# Substitutions in a minibinder against a Lactobacillaceae effector binding domain

The binder covered a surface formed by a helical face, a loop leading into a short helix, and neighbouring strands and loops. The target was an effector binding domain-containing protein from Lactobacillaceae, and the binder had 92 residues.

Target sequence: MSFEIKTLHRKLISGLATVLPAATNPDELPAVSEVKDEYIKKLADSKEDYKVDSCENKFYGINFNTDKPNYLVGVRTETEIADLSSFEIPAGDYAEFTTDKKSRLELDQFIGGAYAEIMSSNDYNINGNFNIEIIDCLVENHDKEFKVLIPITNK

Starting binder: MKAIFPNINLNMLIQLLAYAVEANEGSDKGHHHHHHHSSDDDPFSADQLRAIIEAAEEALDELEELAEDDEELKRLYRYIRDMIDELRRLLR

The two are predicted to dock like this:
């Protein structure tokens, strides 16, 4: 598995957030993926309410930790939106992994593989308690790509 | 209280460990010559497996106190420990 280094400017993501089930073994992971799919669909069904940034044509998924695993799916906005949750993506360096896998479970497995690749490397440390999914919501299915960006710093 | 392993959530840790074991077990299970799981896909080198084990051991250290009175976290602790043992067997 390979990745590209991306430097991001600060971005605000506004959307729908939930606490994910905390899996204790692999058999419980499909239920976690189902909750993510549920929220992606909720955002898609409500997108006329959120002024989707058409220039990007993307949803952002944010996996982040509090005392529990959380998921936010949203769109880039300039300001916070009433009745929506928000996450501020810090400026900095990210490892960007790309796949054409389609099912939510396969995408979550891909994210696990991305972490394994970084943690096994000699060059980079993980530098944050979150990661960023970029989800093609408006592209034809055969060209659809999924990206995960994991915050990194040099060792 | 579930911010274990400060830069990865517990769901992703399970995914990471399951991924690493599955990738390397495929290369070891070639007794029937039905080895269709490409080693170029996912197998980790011995040095890579050691790095993954070290990171998972850090997660166990963080979990140890949190799991004292939490049955879900005790199950997770034992799962992670079992996966570390499996990864070590793959190194031998």
């Amino acid at each position: 598995m390979s990745f590209e280094i991306k430097t991001l400017h600060r971005k605000l993501i506004s959307g729908l957030a939930t606490v994910l089930p905390a899996a204790t073994n692999p058999d419980e992971l499909p239920a976690v993926s189902e909750v993510k799919d549920e929220y992606i669909k909720k955002l898609a069904d409500s997108k006329e309410d959120y002024k989707v940034d058409s220039c990007e044509n993307k949803f952002y998924g944010i996996n982040f930790n509090t005392d529990k695993p959380n998921y936010l799916v949203g769109v880039r906005t300039e300001t916070e939106i009433a009745d929506l949750s928000s996450f501020e993506i810090p400026a900095g360096d990210y490892a960007e992994f790309t796949t054409d896998k389609k099912s939510r479970l396969e995408l979550d497995q891909f994210i696990g593989g991305a972490y394994a690749e970084i943690m096994s490397s000699n060059d980079y440390n993980i530098n944050g308690n979150f990661n960023i999914e970029i989800i093609d919501c408006l592209v034809e299915n055969h060209d659809k790509e999924f990206k995960v960006l994991i915050p990194i710093t040099n060792k | 209280m579930k911010a274990i392993f400060p830069n990865i959530n517990l769901n992703m840790l399970i995914q990471l460990l399951a991924y690493a074991v599955e990738a390397n077990e495929g290369s070891d299970k070639g007794h029937h010559h039905h080895h269709h799981h490409s080693s170029d896909d996912d197998p980790f080198s011995a040095d890579q497996l050691r790095a993954i084990i070290e990171a998972a051991e850090e997660a166990l250290d963080e979990l140890e106190e949190l799991a004292e009175d939490d049955e879900e976290l005790k199950r997770l602790y034992r799962y992670i420990r079992d996966m570390i043992d499996e990864l070590r067997r793959l190194l031998r």

Every structure and outcome below was computed, and none was measured in the laboratory. Each design carried one binder substitution and was compared with the parent, the best design up to that point.

## Gln15Leu

Gln15, in the binder's second helix, lay against target Leu29 and Asp108. With leucine there, predicted affinity decreased. The variant could not be placed reliably, so its contacts were unknown, but a polar amide may suit the neighbouring aspartate better than a hydrocarbon does.

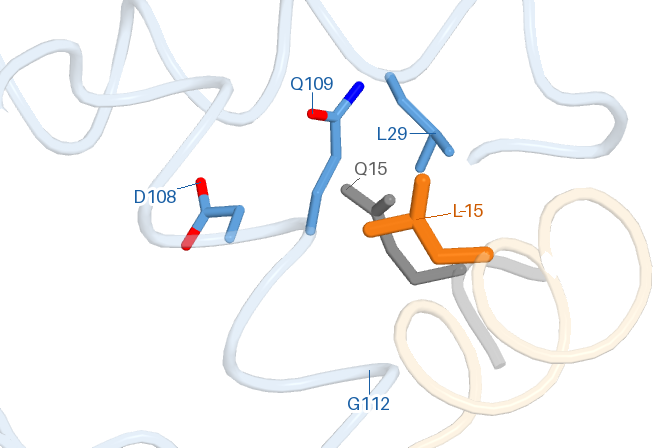
Gln15Leu overlaid on the parent's pose near Leu29 and Asp108, with the old side chain gray, the new one orange and target residues blue, as in all close-ups. In every panel, a dashed line is a polar contact in that particular model; only those that persist from model to model count as bonds in the text.

## Gln48Trp

In the fourth helix, Gln48 touched target Ser120. Tryptophan was disfavored by the calculation. The binding position became uncertain, perhaps because the rigid indole fitted poorly beside this small polar residue.

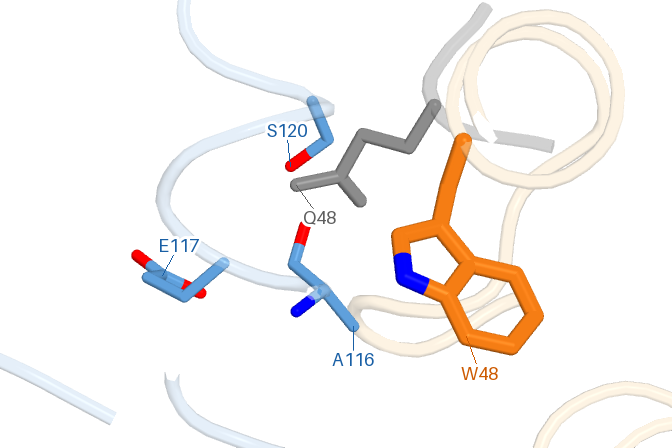
Gln48Trp with target Ala116, Glu117 and Ser120.

## Gln48Tyr

Tyrosine was next placed at the same contact with target Ser120. The predicted effect was strongly negative, and again no dependable arrangement emerged. Both aromatic results suggested that the site preferred a slimmer, flexible side chain.

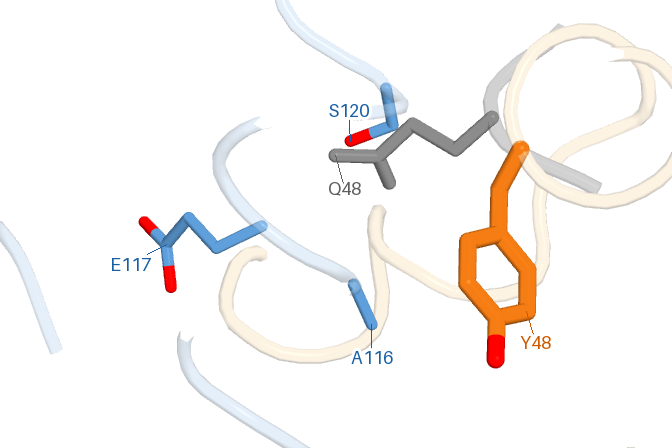
Gln48Tyr with target Ala116, Glu117 and Ser120.

## Tyr79Val

Tyr79, in the fifth helix, rested on target Pro26. The modelled interaction became much weaker with valine, and the complex could not be modelled with confidence. Aromatic faces stack well on proline, an interaction that valine cannot reproduce.

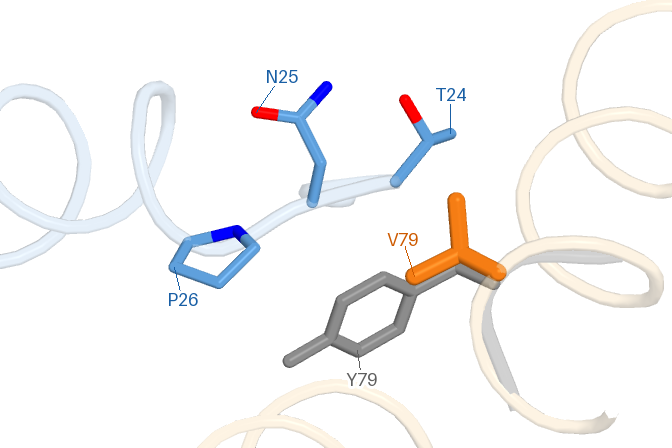
Tyr79Val overlaid on the parent's pose, with target Thr24, Asn25 and Pro26.

## Ala51Gly

Ala51, in the fourth helix, grazed target Met119 and Ser120. The modelled interface deteriorated on substitution with glycine, which kept only a faint contact with Met119. Removing the methyl group probably reduced packing and may have loosened the helix.

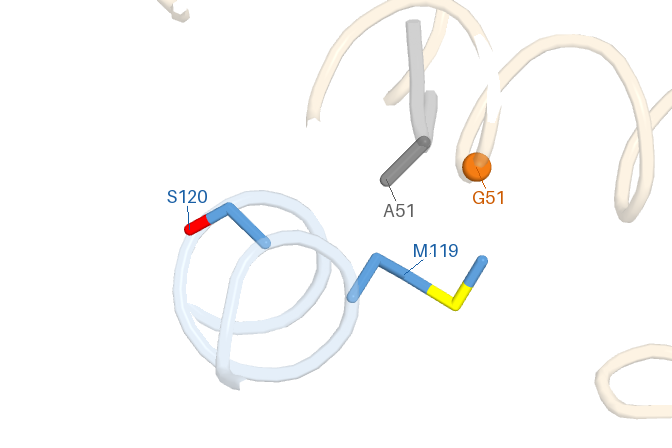
Ala51Gly with target Met119 and Ser120.

## Arg75Thr

Arg75, in the fifth helix, contacted target Thr24. Threonine left predicted affinity essentially unchanged. It retained that contact, suggesting that arginine's length and charge were dispensable, and the starting design remained the parent.

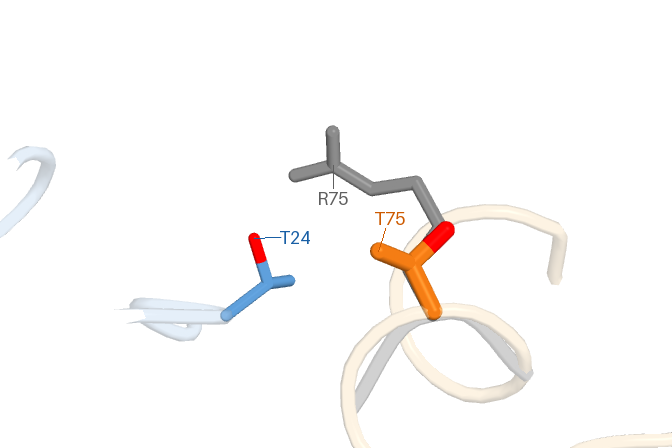
Arg75Thr beside target Thr24, with the old binder overlaid on the new pose.

## Tyr79Trp

Tryptophan replaced the tyrosine that rested on target Pro26. The modelled interface improved greatly, and this design became the parent. Trp79 still lay on Pro26, where its broader ring probably offered a better stacking surface. Elsewhere, binder Asn9 gained a hydrogen bond to target Asn65 and binder Gln15 one to the backbone of target Gln109, although binder Asn7 lost its bond to target Ile126.

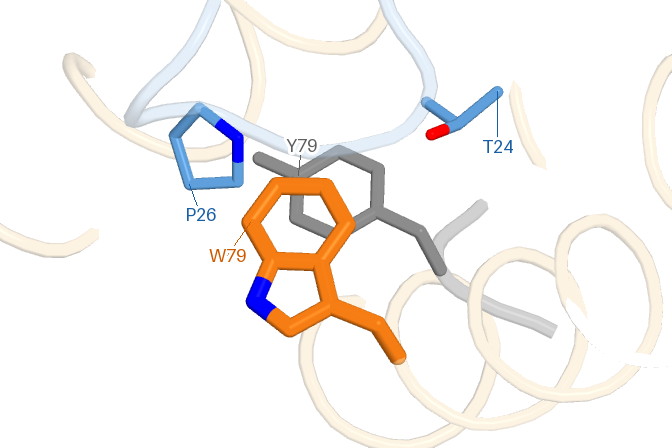
Tyr79Trp with target Thr24 and Pro26.

## Ala3Thr

Ala3, in the first helix, made no persistent contact with the target. The predicted effect of threonine was neutral. It likewise formed no lasting contact, which probably explained the indifference, and it was not retained.

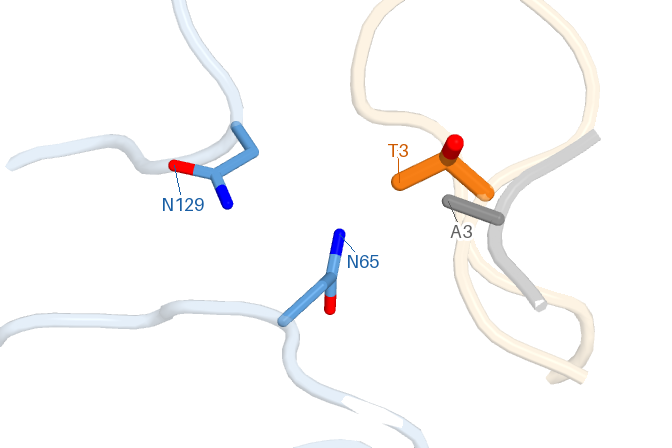
Ala3Thr with target Asn65 and Asn129.

## Asp47Ala

Asp47, in the fourth helix, only brushed target Ser120. The calculation drew no real distinction between alanine and the parent. The contact stayed marginal, implying that the carboxylate contributed little, and the parent was kept.

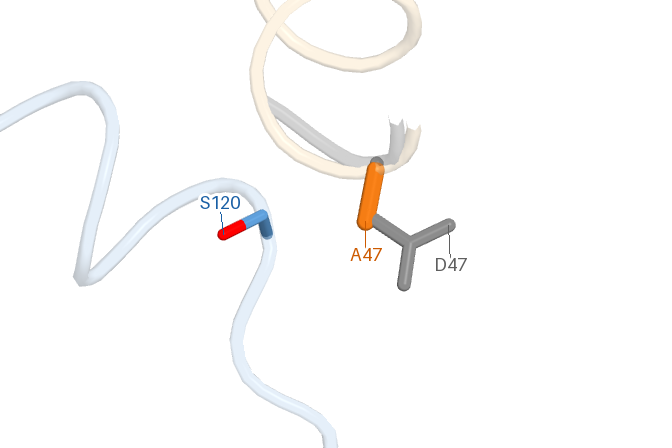
Asp47Ala beside target Ser120.

## Ala51Leu

In the current parent, Ala51 lay against target Met119 and Ser120. Leucine was favored by the calculation and joined Trp79 in the new parent. Leu51 contacted Ser120 but not Met119. Binder Asn7 regained its hydrogen bond to the backbone of target Ile126, binder Ile8 reached Ile126, and binder Leu16 met target Tyr115, while binder Gln15 lost its contacts with target Asp108 and Gln109. Taken with the glycine result, this suggested that a larger, helix-forming side chain seated the binder better.

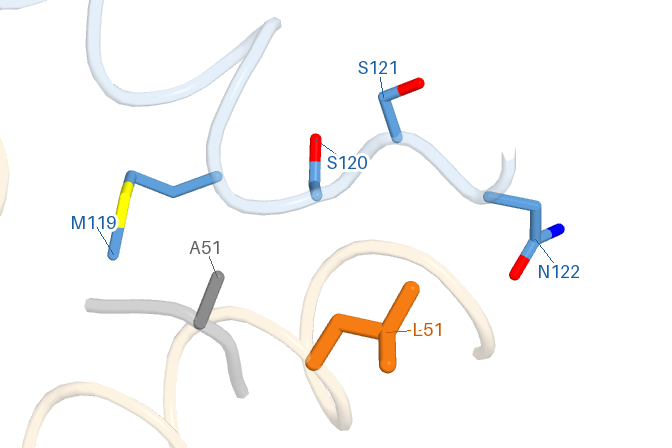
Ala51Leu with target Met119, Ser120, Ser121 and Asn122.

## Met12Phe

Met12, in the second helix, nestled against target Ile111 and Tyr115. Predicted affinity fell sharply with phenylalanine. The ring kept both contacts and reached target Asn63, but binder Ile8 lost target Met119 and Ile126. A rigid ring may have disturbed packing that flexible methionine allowed.

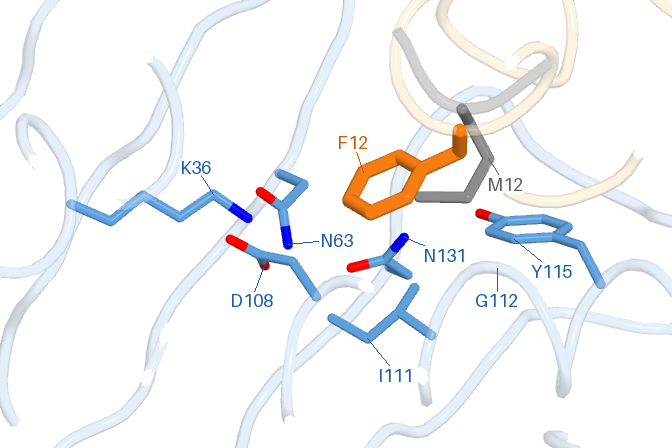
Met12Phe among target residues including Asn63, Ile111 and Tyr115.

## Tyr19Ile

Tyr19, further along that helix, covered target Gln109, Gly112 and Gly113. Isoleucine was strongly disfavored by the calculation. It scarcely reached the two glycines, and the binder moved. Glycines leave a helix backbone exposed, and a flat ring probably covered this patch better than a short, branched chain.

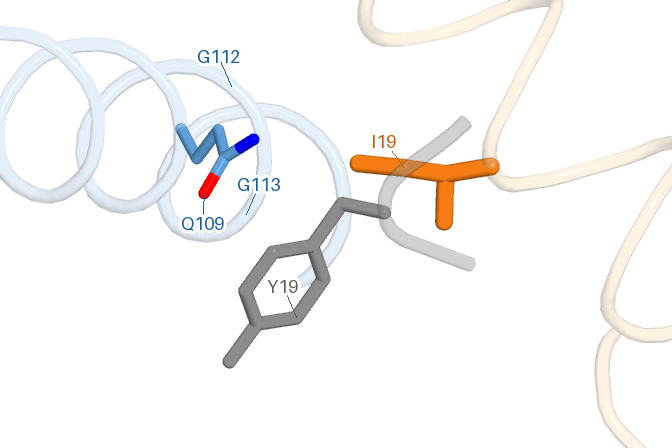
Tyr19Ile with target Gln109, Gly112 and Gly113.

## Pro6Asn

Pro6, in the first helix, made only glancing contact with target Asn129. With asparagine, the modelled interface deteriorated markedly. Asn6 skimmed target Gly128 and Asn129, and binder Asn7 exchanged its hydrogen bond to the Ile126 backbone for one to Gly128. Such slight direct contacts did not explain the loss, though proline's rigidity may have positioned the segment.

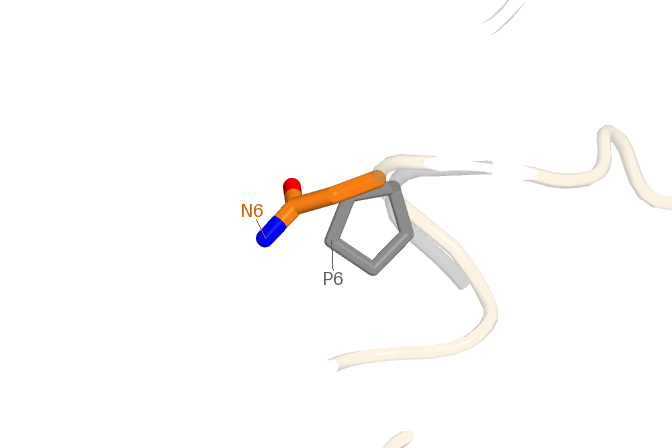
Pro6Asn, with no target residue near enough to be drawn.

## Met12Tyr

Tyrosine took the place of the methionine lying against target Ile111 and Tyr115. The modelled interaction got weaker. Tyr12 kept those contacts, touched target Asn63 and hydrogen-bonded to target Lys36 and Asp108. These bonds may have partly offset the cost of a rigid ring, since the loss was smaller than with phenylalanine.

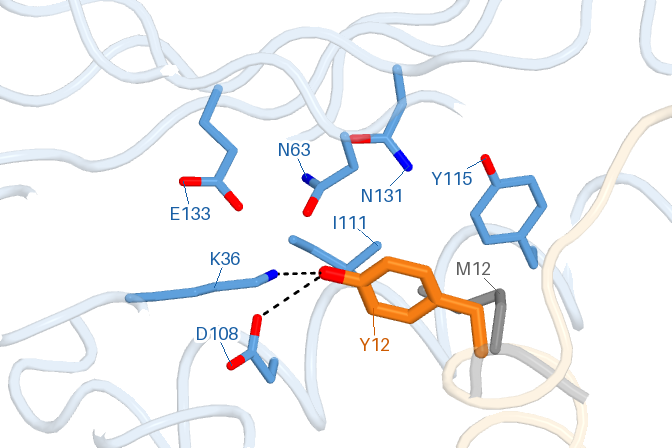
Met12Tyr among target residues including Lys36, Asp108, Ile111 and Tyr115.

## Ile14Val

Ile14, in the second helix, touched target Ala23, Thr24, Asn25, Pro26 and Leu29. Valine had a large negative predicted effect. Contacts with Thr24 and Pro26 disappeared and the binder changed position, suggesting that isoleucine's one extra carbon was needed to fill this hollow.

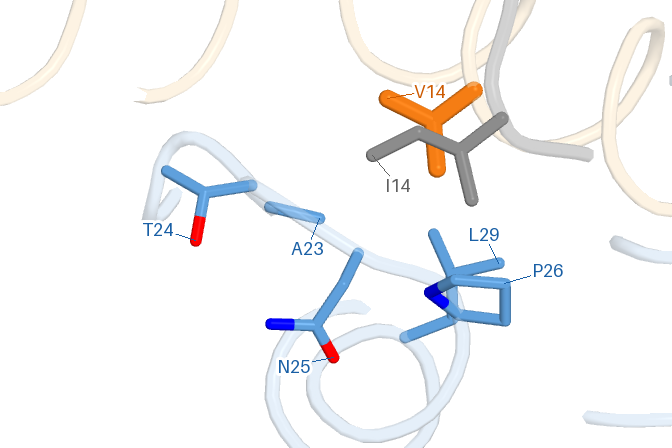
Ile14Val with target Ala23, Thr24, Asn25, Pro26 and Leu29.

## Trp79Leu

Trp79 lay on target Pro26. When it was replaced by leucine, predicted affinity decreased steeply. Leu79 touched Thr24 and Asn25 as well as Pro26, but the binder shifted and its Asn7 lost contact with target Ile126 and Gly128. As with valine, an aliphatic side chain seemed a poor substitute for an aromatic face.

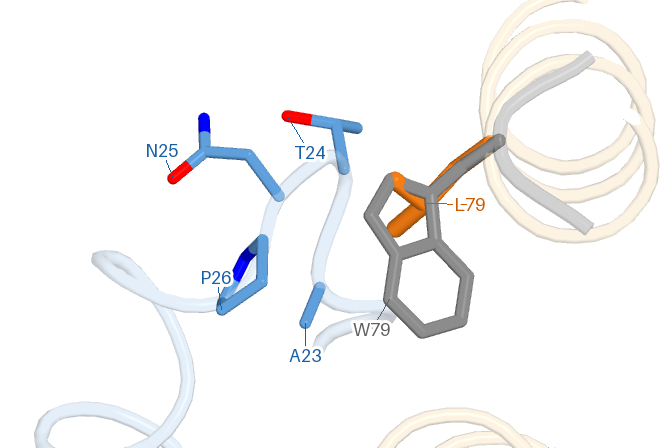
Trp79Leu near target Thr24, Asn25 and Pro26, with the old binder overlaid on the new pose.

## Met12Ala

Alanine was substituted for the methionine that contacted target Ile111 and Tyr115. The modelled interaction became far weaker. Ala12 touched only Tyr115, and the binder settled differently. Alanine was presumably too short for a site where the aromatic residues had been too bulky or rigid.

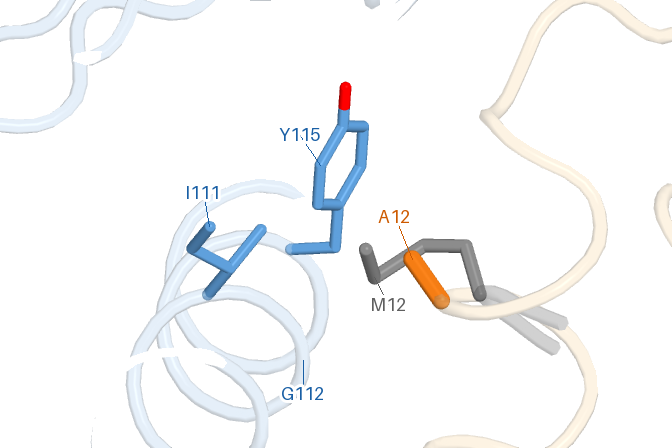
Met12Ala with target Ile111, Gly112 and Tyr115.

## The final design

The best design combined Tyr79Trp and Ala51Leu. Its interface was predicted with confidence and was strongly favored over the starting one.

Final binder: MKAIFPNINLNMLIQLLAYAVEANEGSDKGHHHHHHHSSDDDPFSADQLRLIIEAAEEALDELEELAEDDEELKRLYRWIRDMIDELRRLLR

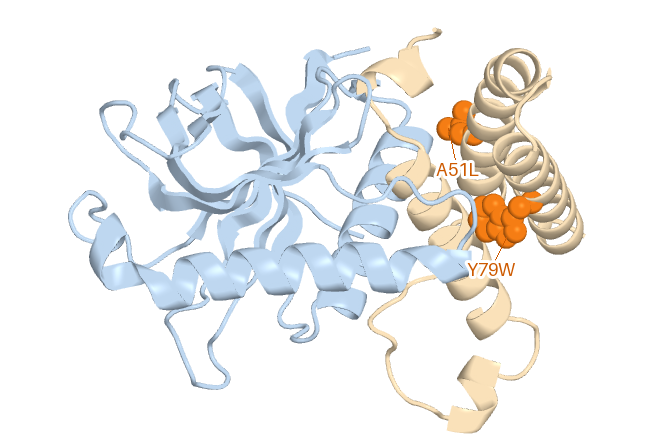
The final complex, with the target pale blue, the binder pale orange and the side chains that differ from the start as orange spheres.

## What the predictions favor at this target

The binder's second helix carried much of the modelled interface. The predictions favored isoleucine at position 14 against target residues 23 to 26 and Leu29, flexible methionine at 12 against Ile111 and Tyr115, and tyrosine at 19 over Gly112 and Gly113. On either side, they favored a broad aromatic ring at 79 on target Pro26, with tryptophan the best tested, and leucine at 51 beside target Ser120. Glutamine was preferred at 15 and 48, and proline at 6. Binder Asn7, Asn9 and Asn11 supplied hydrogen bonds, though they were never varied.

The calculations argued against shortening the side chains at 12, 14 or 19, and against aromatic rings at 12 or 48, aliphatic residues at 79, leucine at 15, glycine at 51 and asparagine at 6. Positions 3, 47 and 75 each tolerated the one substitution tried, without predicted gain.